Antibody swaps against a HicB-like antitoxin

A tyrosine followed by a run of glycines marks the strand at the heart of this site on a HicB-like antitoxin domain protein from Bacteroidota. The binder is an antibody Fv. All structures and outcomes here are computed, and none has been confirmed by experiment.

Target: MKTLKIVIERSEDMFSAYAENAEGIYGGGDTVEEAKQSILDAIAIITEEFTPDNIPSILKGRYDIVYHFDAESFLNYYKGIFTNAALEKITGINQRQLQHYSSGLKKPRQPQLKKIEDGLHRLAAELQAVELV

Starting binder: VH: QVQLQQSGDDLVKPGASVKLSCKASGYTFTEYSMDWIKQRPGQGLEWIGRISLIYDKTYYNEIFKGKATLTVDISSSTAYIQLSSLSSEDSAVYFCARSERHGPYFDYWGQGTSVTVSS VL: DIQMTQSPASLSASVGETVTITCRTSGDVSLLVAWYQQKQGKSPQLLVYNAKKRADGVPSRFSGSGSVTQYTLKISSLQPEDFGNYYCQHFFVSLYTFGGGTKVEIK

Folding the sequences together gives this model.
């Protein structure tokens, strides 16, 4: 059983998606859920309308779909909103290391990915609780 | 600095074949796909096909199957298109263009090669 | 297969005017649309991708918009160097599909 790996990227205006291990599978949307549905819609059209020679081989057998979020694109998006100093306060990762992640010079390992994710989730929860007067 | 340098223009006879080249520089050749696009005089853009080095596969627009053959030479970072059984309908400018797997939009284009088929 | 129809086929405009070029698709292409500019005798150049994102070095007077089946390229305050041909392209479920092109001429 093979895994179709979908990468979701954040840009200023939308989410885009592509298959990492198959060519010709793309998606997009204003939300993550729309981008995921777009991927499913693309697969359905490919399977129904393409000739067998043009159907990616992974789609011809049994497979599951795994979604990965691109850390570089998400960090670049947040640099348009927050300074590196602010992101350090949010994530607990120092500014130089954050710059290396956003530029693609280094890929964060799992402990660093969790720090980024936890910091962003904590901020989101705090913001969601805000009721201004 | 990304560059796609195409071979010089050709004047060829009907029924002949021609092979055009596109030499890439300024990036890692094997990390991108290379596409070929046809433009007849005064007309729009028509996609011929793609050679994907990532997936080691070549894709063709159906109307160019049997007309066009796409190949690469990795050691020289050069893509080729061979056009066979040339007729007047094949007279056009042929572009190579680089595309990424993130989205197959063409961020860099060669300067184009004009092929003229005349008797 | 998702078709792409571009309009108008040509337009005439004066320097300083705002023009709009439209591409309609036969099905939802999920914002996966690019726009290209081709000046006379030159190769195409990428202006906009993912419907709205300007490519690096493209002036802010070029803007893309749209969703689902209708996408537009807007050129605000047209400059002399903007005259030429414009093409849309989608890449949803298709390796490649171009619109028919729009020629922008000086009035």
């Amino acid at each position: 059983m093979k895994t179709l790996k979908i990468v979701i990227e954040r840009s200023e205006d939308m989410f885009s998606a592509y298959a990492e291990n198959a060519e010709g599978i793309y998606g997009g949307g204003d939300t993550v859920e729309e981008a995921k549905q777009s991927i499913l819609d693309a697969i359905a059209i490919i399977t129904e309308e393409f000739t067998p020679d043009n159907i990616p081989s992974i789609l011809k057998g049994r497979y599951d779909i795994v979604y990965h979020f691109d850390a570089e694109s998400f960090l670049n998006y947040y640099k348009g909103i927050f300074t590196n100093a602010a992101l350090e306060k949010i994530t607990g990762i120092n500014q130089r290391q954050l710059q290396h992640y956003s530029s693609g010079l280094k890929k964060p390992r799992q402990p660093q990915l969790k720090k980024i994710e936890d910091g962003l989730h904590r901020l989101a929860a705090e913001l969601q609780a805000v009721e201004l007067v | 600095q990304v560059q796609l340098q195409q071979s010089g223009d050709d004047l060829v006879k009907p029924g002949a074949s021609v092979k055009l080249s596109c030499k890439a520089s300024g990036y890692t050749f094997t990390e991108y796909s290379m596409d070929w696009i046809k433009q007849r005089p005064g007309q729009g853009l028509e996609w011929i096909g793609r050679i994907s080095l990532i997936y080691d596969k070549t894709y063709y627009n159906e109307i160019f199957k049997g007309k066009a053959t796409l190949t690469v030479d990795i050691s020289s970072s050069t893509a080729y298109i061979q056009l066979s059984s040339l007729s007047s309908e094949d007279s056009a400018v042929y572009f190579c263009a680089r595309s990424e797997r993130h989205g197959p939009y063409f961020d860099y284009w060669g300067q184009g090669t004009s092929v003229t088929v005349s008797s | 297969d998702i078709q792409m129809t571009q309009s108008p086929a040509s337009l005439s405009a004066s320097v300083g005017e705002t023009v709009t070029i439209t591409c309609r698709t036969s099905g939802d292409v999920s914002l996966l649309v690019a726009w290209y500019q081709q000046k006379q005798g030159k190769s195409p150049q990428l202006l906009v991708y993912n419907a709205k994102k300007r490519a690096d070095g493209v002036p802010s007077r070029f803007s893309g918009s749209g969703s689902v089946t209708q996408y537009t390229l807007k050129i605000s305050s047209l400059q002399p160097e903007d005259f030429g041909n414009y093409y849309c392209q989608h890449f949803f479920v298709s390796l490649y599909t171009f619109g028919g092109g729009t020629k922008v001429e000086i009035k």

H: and L: mark the binder's heavy and light chains, each numbered sequentially; unprefixed residues belong to the target. Initially, the light chain covers the Tyr26 strand and a neighboring helix, CDR-H2 holds the Glu23 loop, and CDR-H3 meets Glu9 and Tyr18. Each trial is compared with the current lead, at first the starting binder.

1. Problem: Are L:L32I and L:F91H worth making?

Solution: Probably not; binding is predicted to fall. In CDR-L1, L:Ile32 rests on Tyr26 and Gly27 as leucine does, and in CDR-L3, L:His91 adds packing on Gly24 and Tyr26. However, neighboring binder residues lose Gly28, Asp41 and Ala42, suggesting that the light chain seats less well.

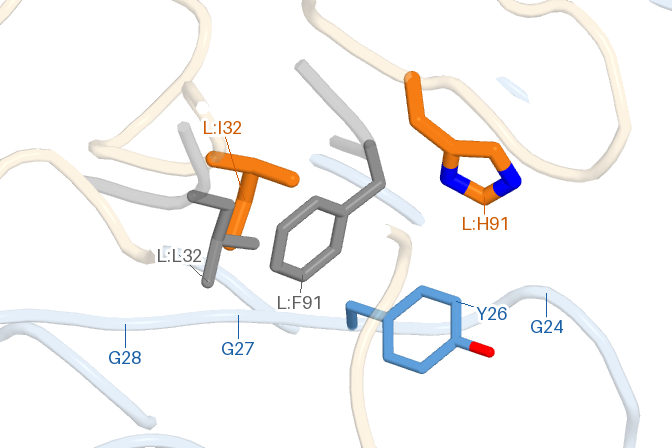
L:L32I and L:F91H beside Gly24, Tyr26, Gly27 and Gly28, with old side chains gray, new ones orange and target residues blue. Throughout, dashed lines are the polar contacts of just the one model drawn; the description keeps to bonds found in a majority of the models.

2. Problem: Is binding lower or higher after L:S30Y and L:S94L?

Solution: Higher, by prediction. L:Ser30 touches Gly28 and hydrogen-bonds to Ser38. The longer tyrosine spans Gly28, Glu34, Ser38 and Asp41, hydrogen-bonding to Asp41. L:Leu94 merely grazes Gly24 and Phe50, where serine has no steady contact. The tyrosine's reach is a plausible explanation, though neither swap is tested alone. Both enter the current lead.

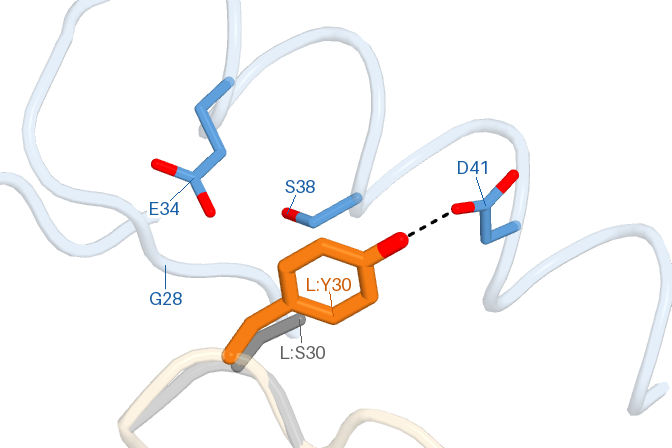
L:S30Y beside Gly28, Glu34, Ser38 and Asp41.

3. Problem: Is binding lost with H:Y55M and L:F92Y?

Solution: No, it is predicted to be preserved. In CDR-H2, H:Met55 still lies against Asn21, Ala22 and Glu23, without tyrosine's hydrogen bonds to the backbone. L:Tyr92 gives up packing on Asp41 but hydrogen-bonds to the backbone of Ser38 and Ala42. Gains and losses may cancel, and the current lead stays.

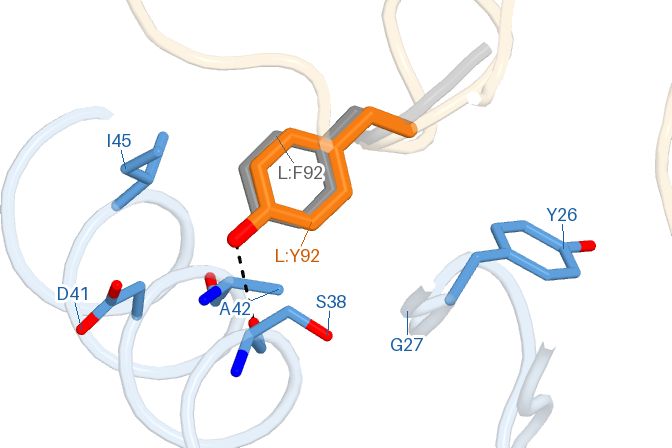
L:F92Y beside Tyr26, Ser38, Asp41 and Ala42.

4. Problem: Do H:Y59N, L:K52N and L:Y96I strengthen or weaken the complex?

Solution: They are predicted to do neither. H:Asn59 exchanges ring packing on Glu23 and Asn54 for a hydrogen bond to Asn54. L:Asn52 turns a glancing contact with Asp13 into a hydrogen bond, while L:Ile96 loses a faint touch on Tyr26. The new polar contacts may only offset the lost packing. None is kept.

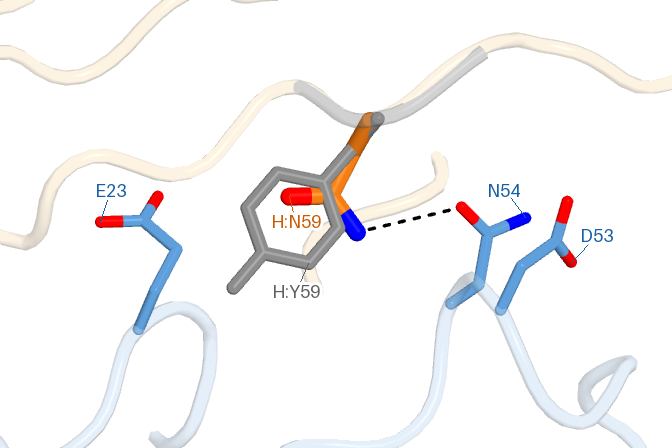
H:Y59N beside Glu23, Asp53 and Asn54.

5. Problem: Should H:R101F, L:L31V and L:F91L be prioritized?

Solution: No; predicted binding falls. H:Phe101 sits more firmly on Tyr18 and Glu20 than arginine does, but adjacent H:His102 loses its hydrogen bond to Glu9. The shorter L:Val31 keeps Met14 and misses Gly29, while L:Leu91 only skims Tyr26, as before. Either lost contact could outweigh the added packing.

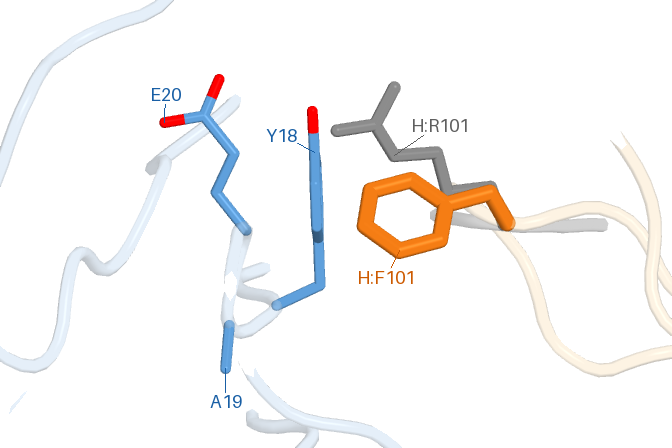
H:R101F beside Tyr18, Ala19 and Glu20.

6. Problem: Would you expect H:Y55F, H:H102R and L:Y30K to help engage the target?

Solution: No, modelled engagement seems unaffected. H:Phe55 keeps its loop packing without the hydroxyl's hydrogen bonds. H:Arg102 replaces histidine's hydrogen bonds to Glu9 and Tyr18 with a Glu9 salt bridge and still leans on Tyr18. L:Lys30 pairs with Asp41 but leaves Glu34. The charges suit these acidic partners, yet the current lead stays.

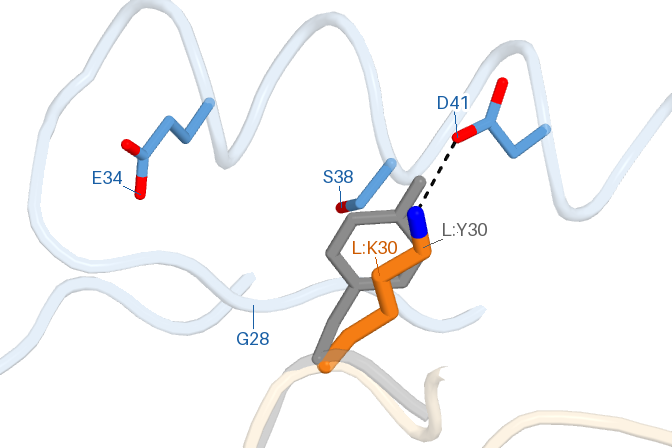
L:Y30K beside Gly28, Glu34, Ser38 and Asp41.

7. Problem: Are L:F92L and L:V93F worth making?

Solution: Probably not; weaker binding is predicted. L:Leu92 abandons Tyr26, Ser38, Asp41 and Ala42 for Ile45. The bulky L:Phe93 leaves Ala42 and Ile45, keeps Phe50, and reaches Gly24, Ile46, Asn54 and Pro56. Framework hydrogen bonds to Glu49 and Thr51 also vanish, so the fit against the helix appears disturbed.

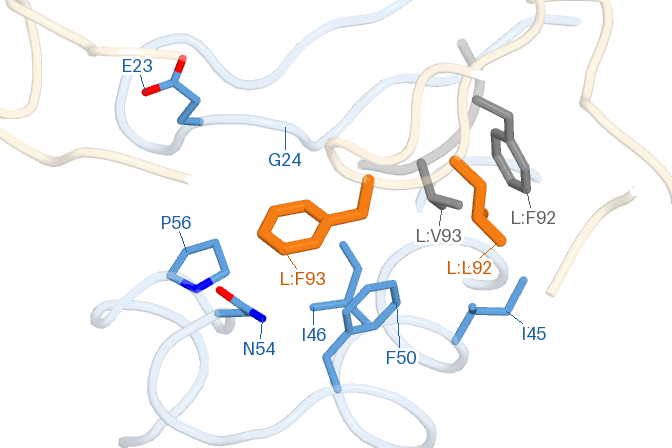
L:V93F and L:F92L beside Gly24, Ile45, Ile46, Phe50, Asn54 and Pro56.

8. Problem: Is binding lower or higher after H:G103L, L:Y30S and L:Y96F?

Solution: Lower, by prediction. Restoring L:Ser30 recovers the hydrogen bond to Ser38 but surrenders Glu34 and Asp41. H:Leu103 is nearly as detached as glycine, and L:Phe96 drifts off Tyr26. The result fits a need for reach at L:30, although the framework hydrogen bonds to Glu49 and Thr51 disappear here too.

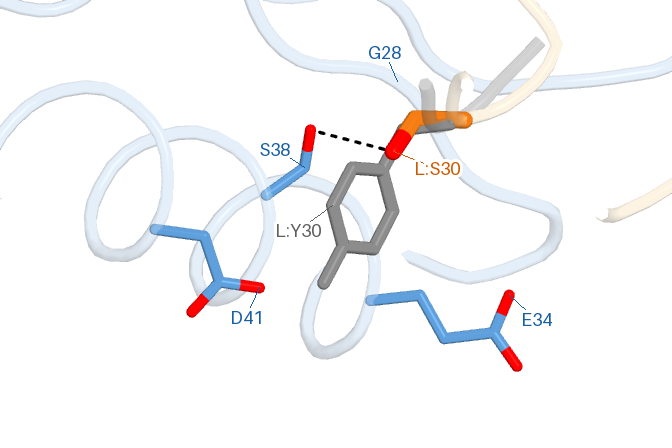
L:Y30S beside Gly28, Glu34, Ser38 and Asp41.

9. Problem: Is binding lost with H:S33R, H:R50G and H:R101K?

Solution: Yes, predicted binding declines. Glycine removes H:Arg50's salt bridge to Glu23 and hydrogen bond to Tyr26. In CDR-H1, H:Arg33 forms a Glu23 salt bridge where serine offers a hydrogen bond, while H:Lys101 remains marginal. Relocating the charge apparently fails to replace an arginine that ties Glu23 and Tyr26 together.

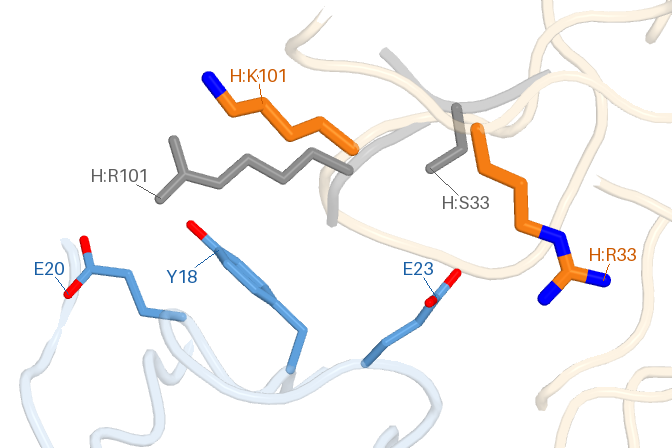
H:R101K and H:S33R beside Tyr18, Glu20 and Glu23.

10. Problem: Do H:Y55F, H:H102R and H:G103H strengthen or weaken the complex?

Solution: They are predicted to strengthen it. As in trial 6, H:Phe55 packs on the Glu23 loop and H:Arg102 forms a salt bridge with Glu9. This time L:Tyr30 remains, and H:His103 brushes Glu9 where glycine brushes Tyr26. H:Arg101 also settles on Tyr18, and L:Phe92 on Ile45. Keeping the tyrosine or adding the histidine could explain the difference from trial 6. All three swaps join the current lead.

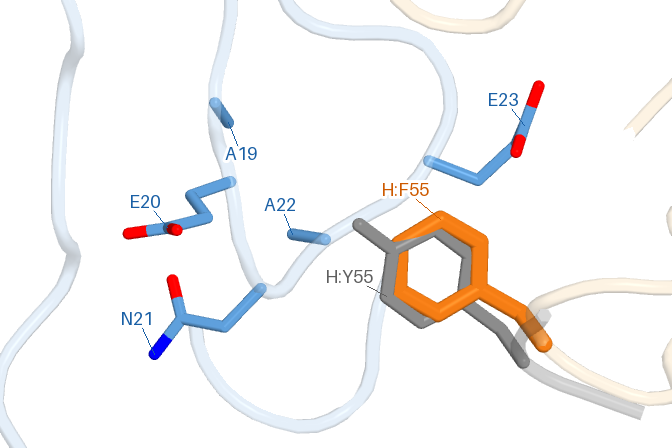
H:Y55F beside Glu20, Asn21, Ala22 and Glu23.

11. Problem: Should H:R102W, L:Y30V and L:F92V be prioritized?

Solution: No; predicted binding falls sharply. H:Trp102 lies on Tyr18 and Glu20 but cannot pair with Glu9. L:Val30 falls short of Glu34 and Asp41, and L:Val92 retains only a slight touch on Ile45. Losing a salt bridge and the broad coverage of both rings probably compounds the cost.

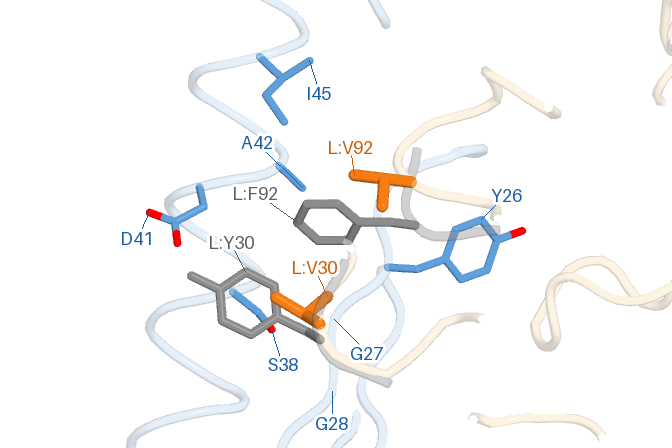
L:Y30V and L:F92V beside Tyr26, Gly28, Ser38, Asp41, Ala42 and Ile45.

12. Problem: Would you expect L:Y30R, L:F91Y and L:F92W to help engage the target?

Solution: No, little change is predicted. L:Arg30 loses Glu34 but forms a salt bridge with Asp41. L:Trp92 keeps the helix packing and hydrogen-bonds to the backbone of Tyr26 and Ser38. L:Tyr91, like phenylalanine, hardly meets Tyr26. Long side chains at L:30 and rings at L:92 seem tolerated, but the current lead stays.

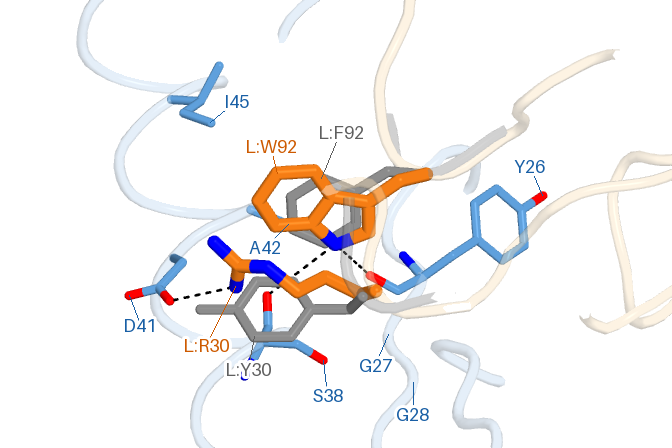
L:F92W and L:Y30R beside Tyr26, Gly28, Ser38, Asp41, Ala42 and Ile45.

13. Problem: Are H:R101P, H:R102H and L:L32F worth making?

Solution: Probably not; a large drop in binding is predicted. H:Pro101 trades Tyr18 and Glu20 for a backbone hydrogen bond to Tyr26. H:His102 keeps Tyr18 but loses Glu9. L:Phe32 extends onto Gly28 while L:Leu31 loses Gly29. The missing salt bridge and crowding over the glycines are both possible causes.

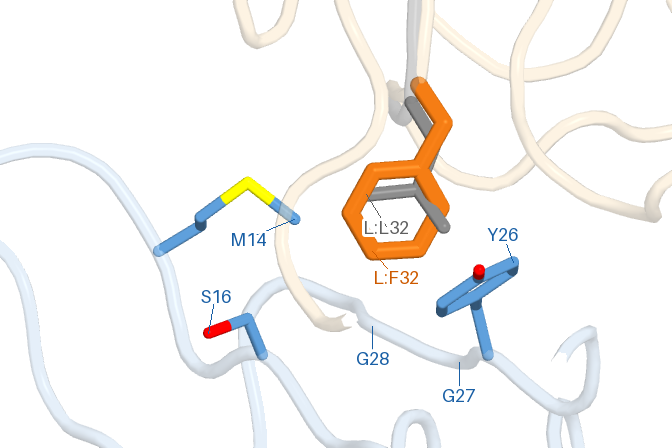
L:L32F beside Tyr26, Gly27 and Gly28.

14. Problem: Is binding lower or higher after H:S33R and H:R102L?

Solution: Lower, by prediction. H:Arg33 engages Glu23, which serine only grazes, and hydrogen-bonds to Tyr26. H:Arg50 loses its own bond to Tyr26, so the arginines may compete. H:Leu102 preserves Tyr18 packing but offers Glu9 no charge, again suggesting that packing alone is insufficient there.

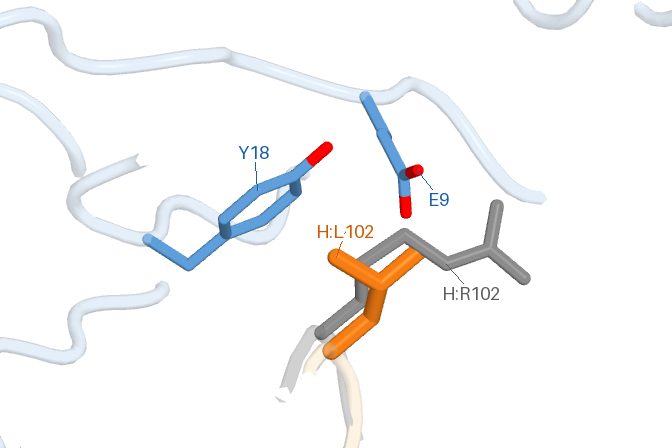
H:R102L beside Glu9 and Tyr18.

15. Problem: Is binding lost with H:R101P and L:F91H?

Solution: No, it is predicted to hold, and the current lead stays. Proline gives up arginine's contacts with Tyr18 and Glu20, while L:His91 remains at the fringe of Tyr26. Their tolerance here hints that L:L32I matters more in trial 1, and H:R102H or L:L32F in trial 13, though the combinations differ.

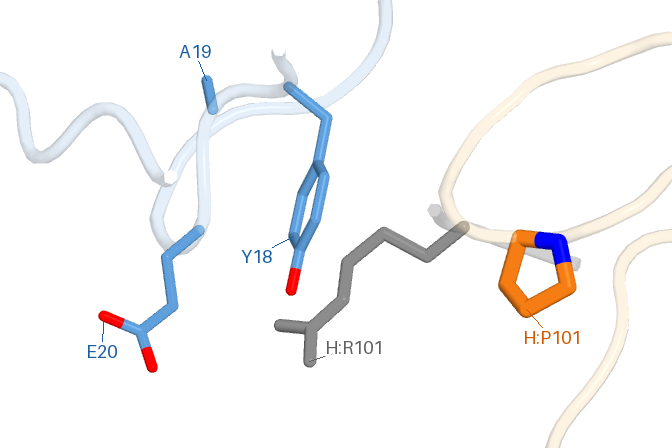
H:R101P beside Tyr18, Ala19 and Glu20.

The best design overall comes from trial 10 and carries L:S30Y, L:S94L, H:Y55F, H:H102R and H:G103H. It is predicted to bind far better than the start, with a confidently modelled interface.

Final binder: VH: QVQLQQSGDDLVKPGASVKLSCKASGYTFTEYSMDWIKQRPGQGLEWIGRISLIFDKTYYNEIFKGKATLTVDISSSTAYIQLSSLSSEDSAVYFCARSERRHPYFDYWGQGTSVTVSS VL: DIQMTQSPASLSASVGETVTITCRTSGDVYLLVAWYQQKQGKSPQLLVYNAKKRADGVPSRFSGSGSVTQYTLKISSLQPEDFGNYYCQHFFVLLYTFGGGTKVEIK

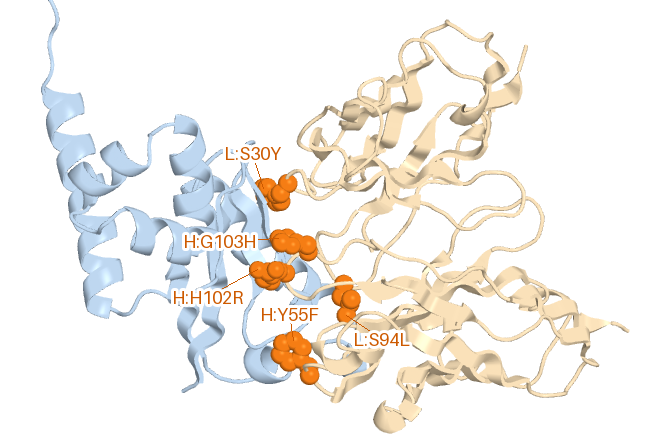
The final complex, with the target pale blue, the binder pale orange and side chains that differ from the start as orange spheres.

Because swaps come in groups, each positional preference is an inference. The predictions favor positive charge at H:50 for Glu23 and at H:102 for Glu9. They favor a side chain at L:30 that reaches Asp41, with tyrosine, lysine and arginine all serving, and an aromatic ring at L:92 against the helix around Ala42. Leucines at L:31 and L:32 suit the flat glycine strand, and valine at L:93 suits the hydrophobic patch around Ile45 and Phe50. H:55 appears to need packing more than a hydroxyl, while H:101 and L:91 allow some variation.

The predictions disfavor combinations that shorten L:30, remove the ring at L:92, enlarge L:93, reshape L:31 or L:32, place arginine at H:33, strip H:50 of its side chain or leave Glu9 without a partner.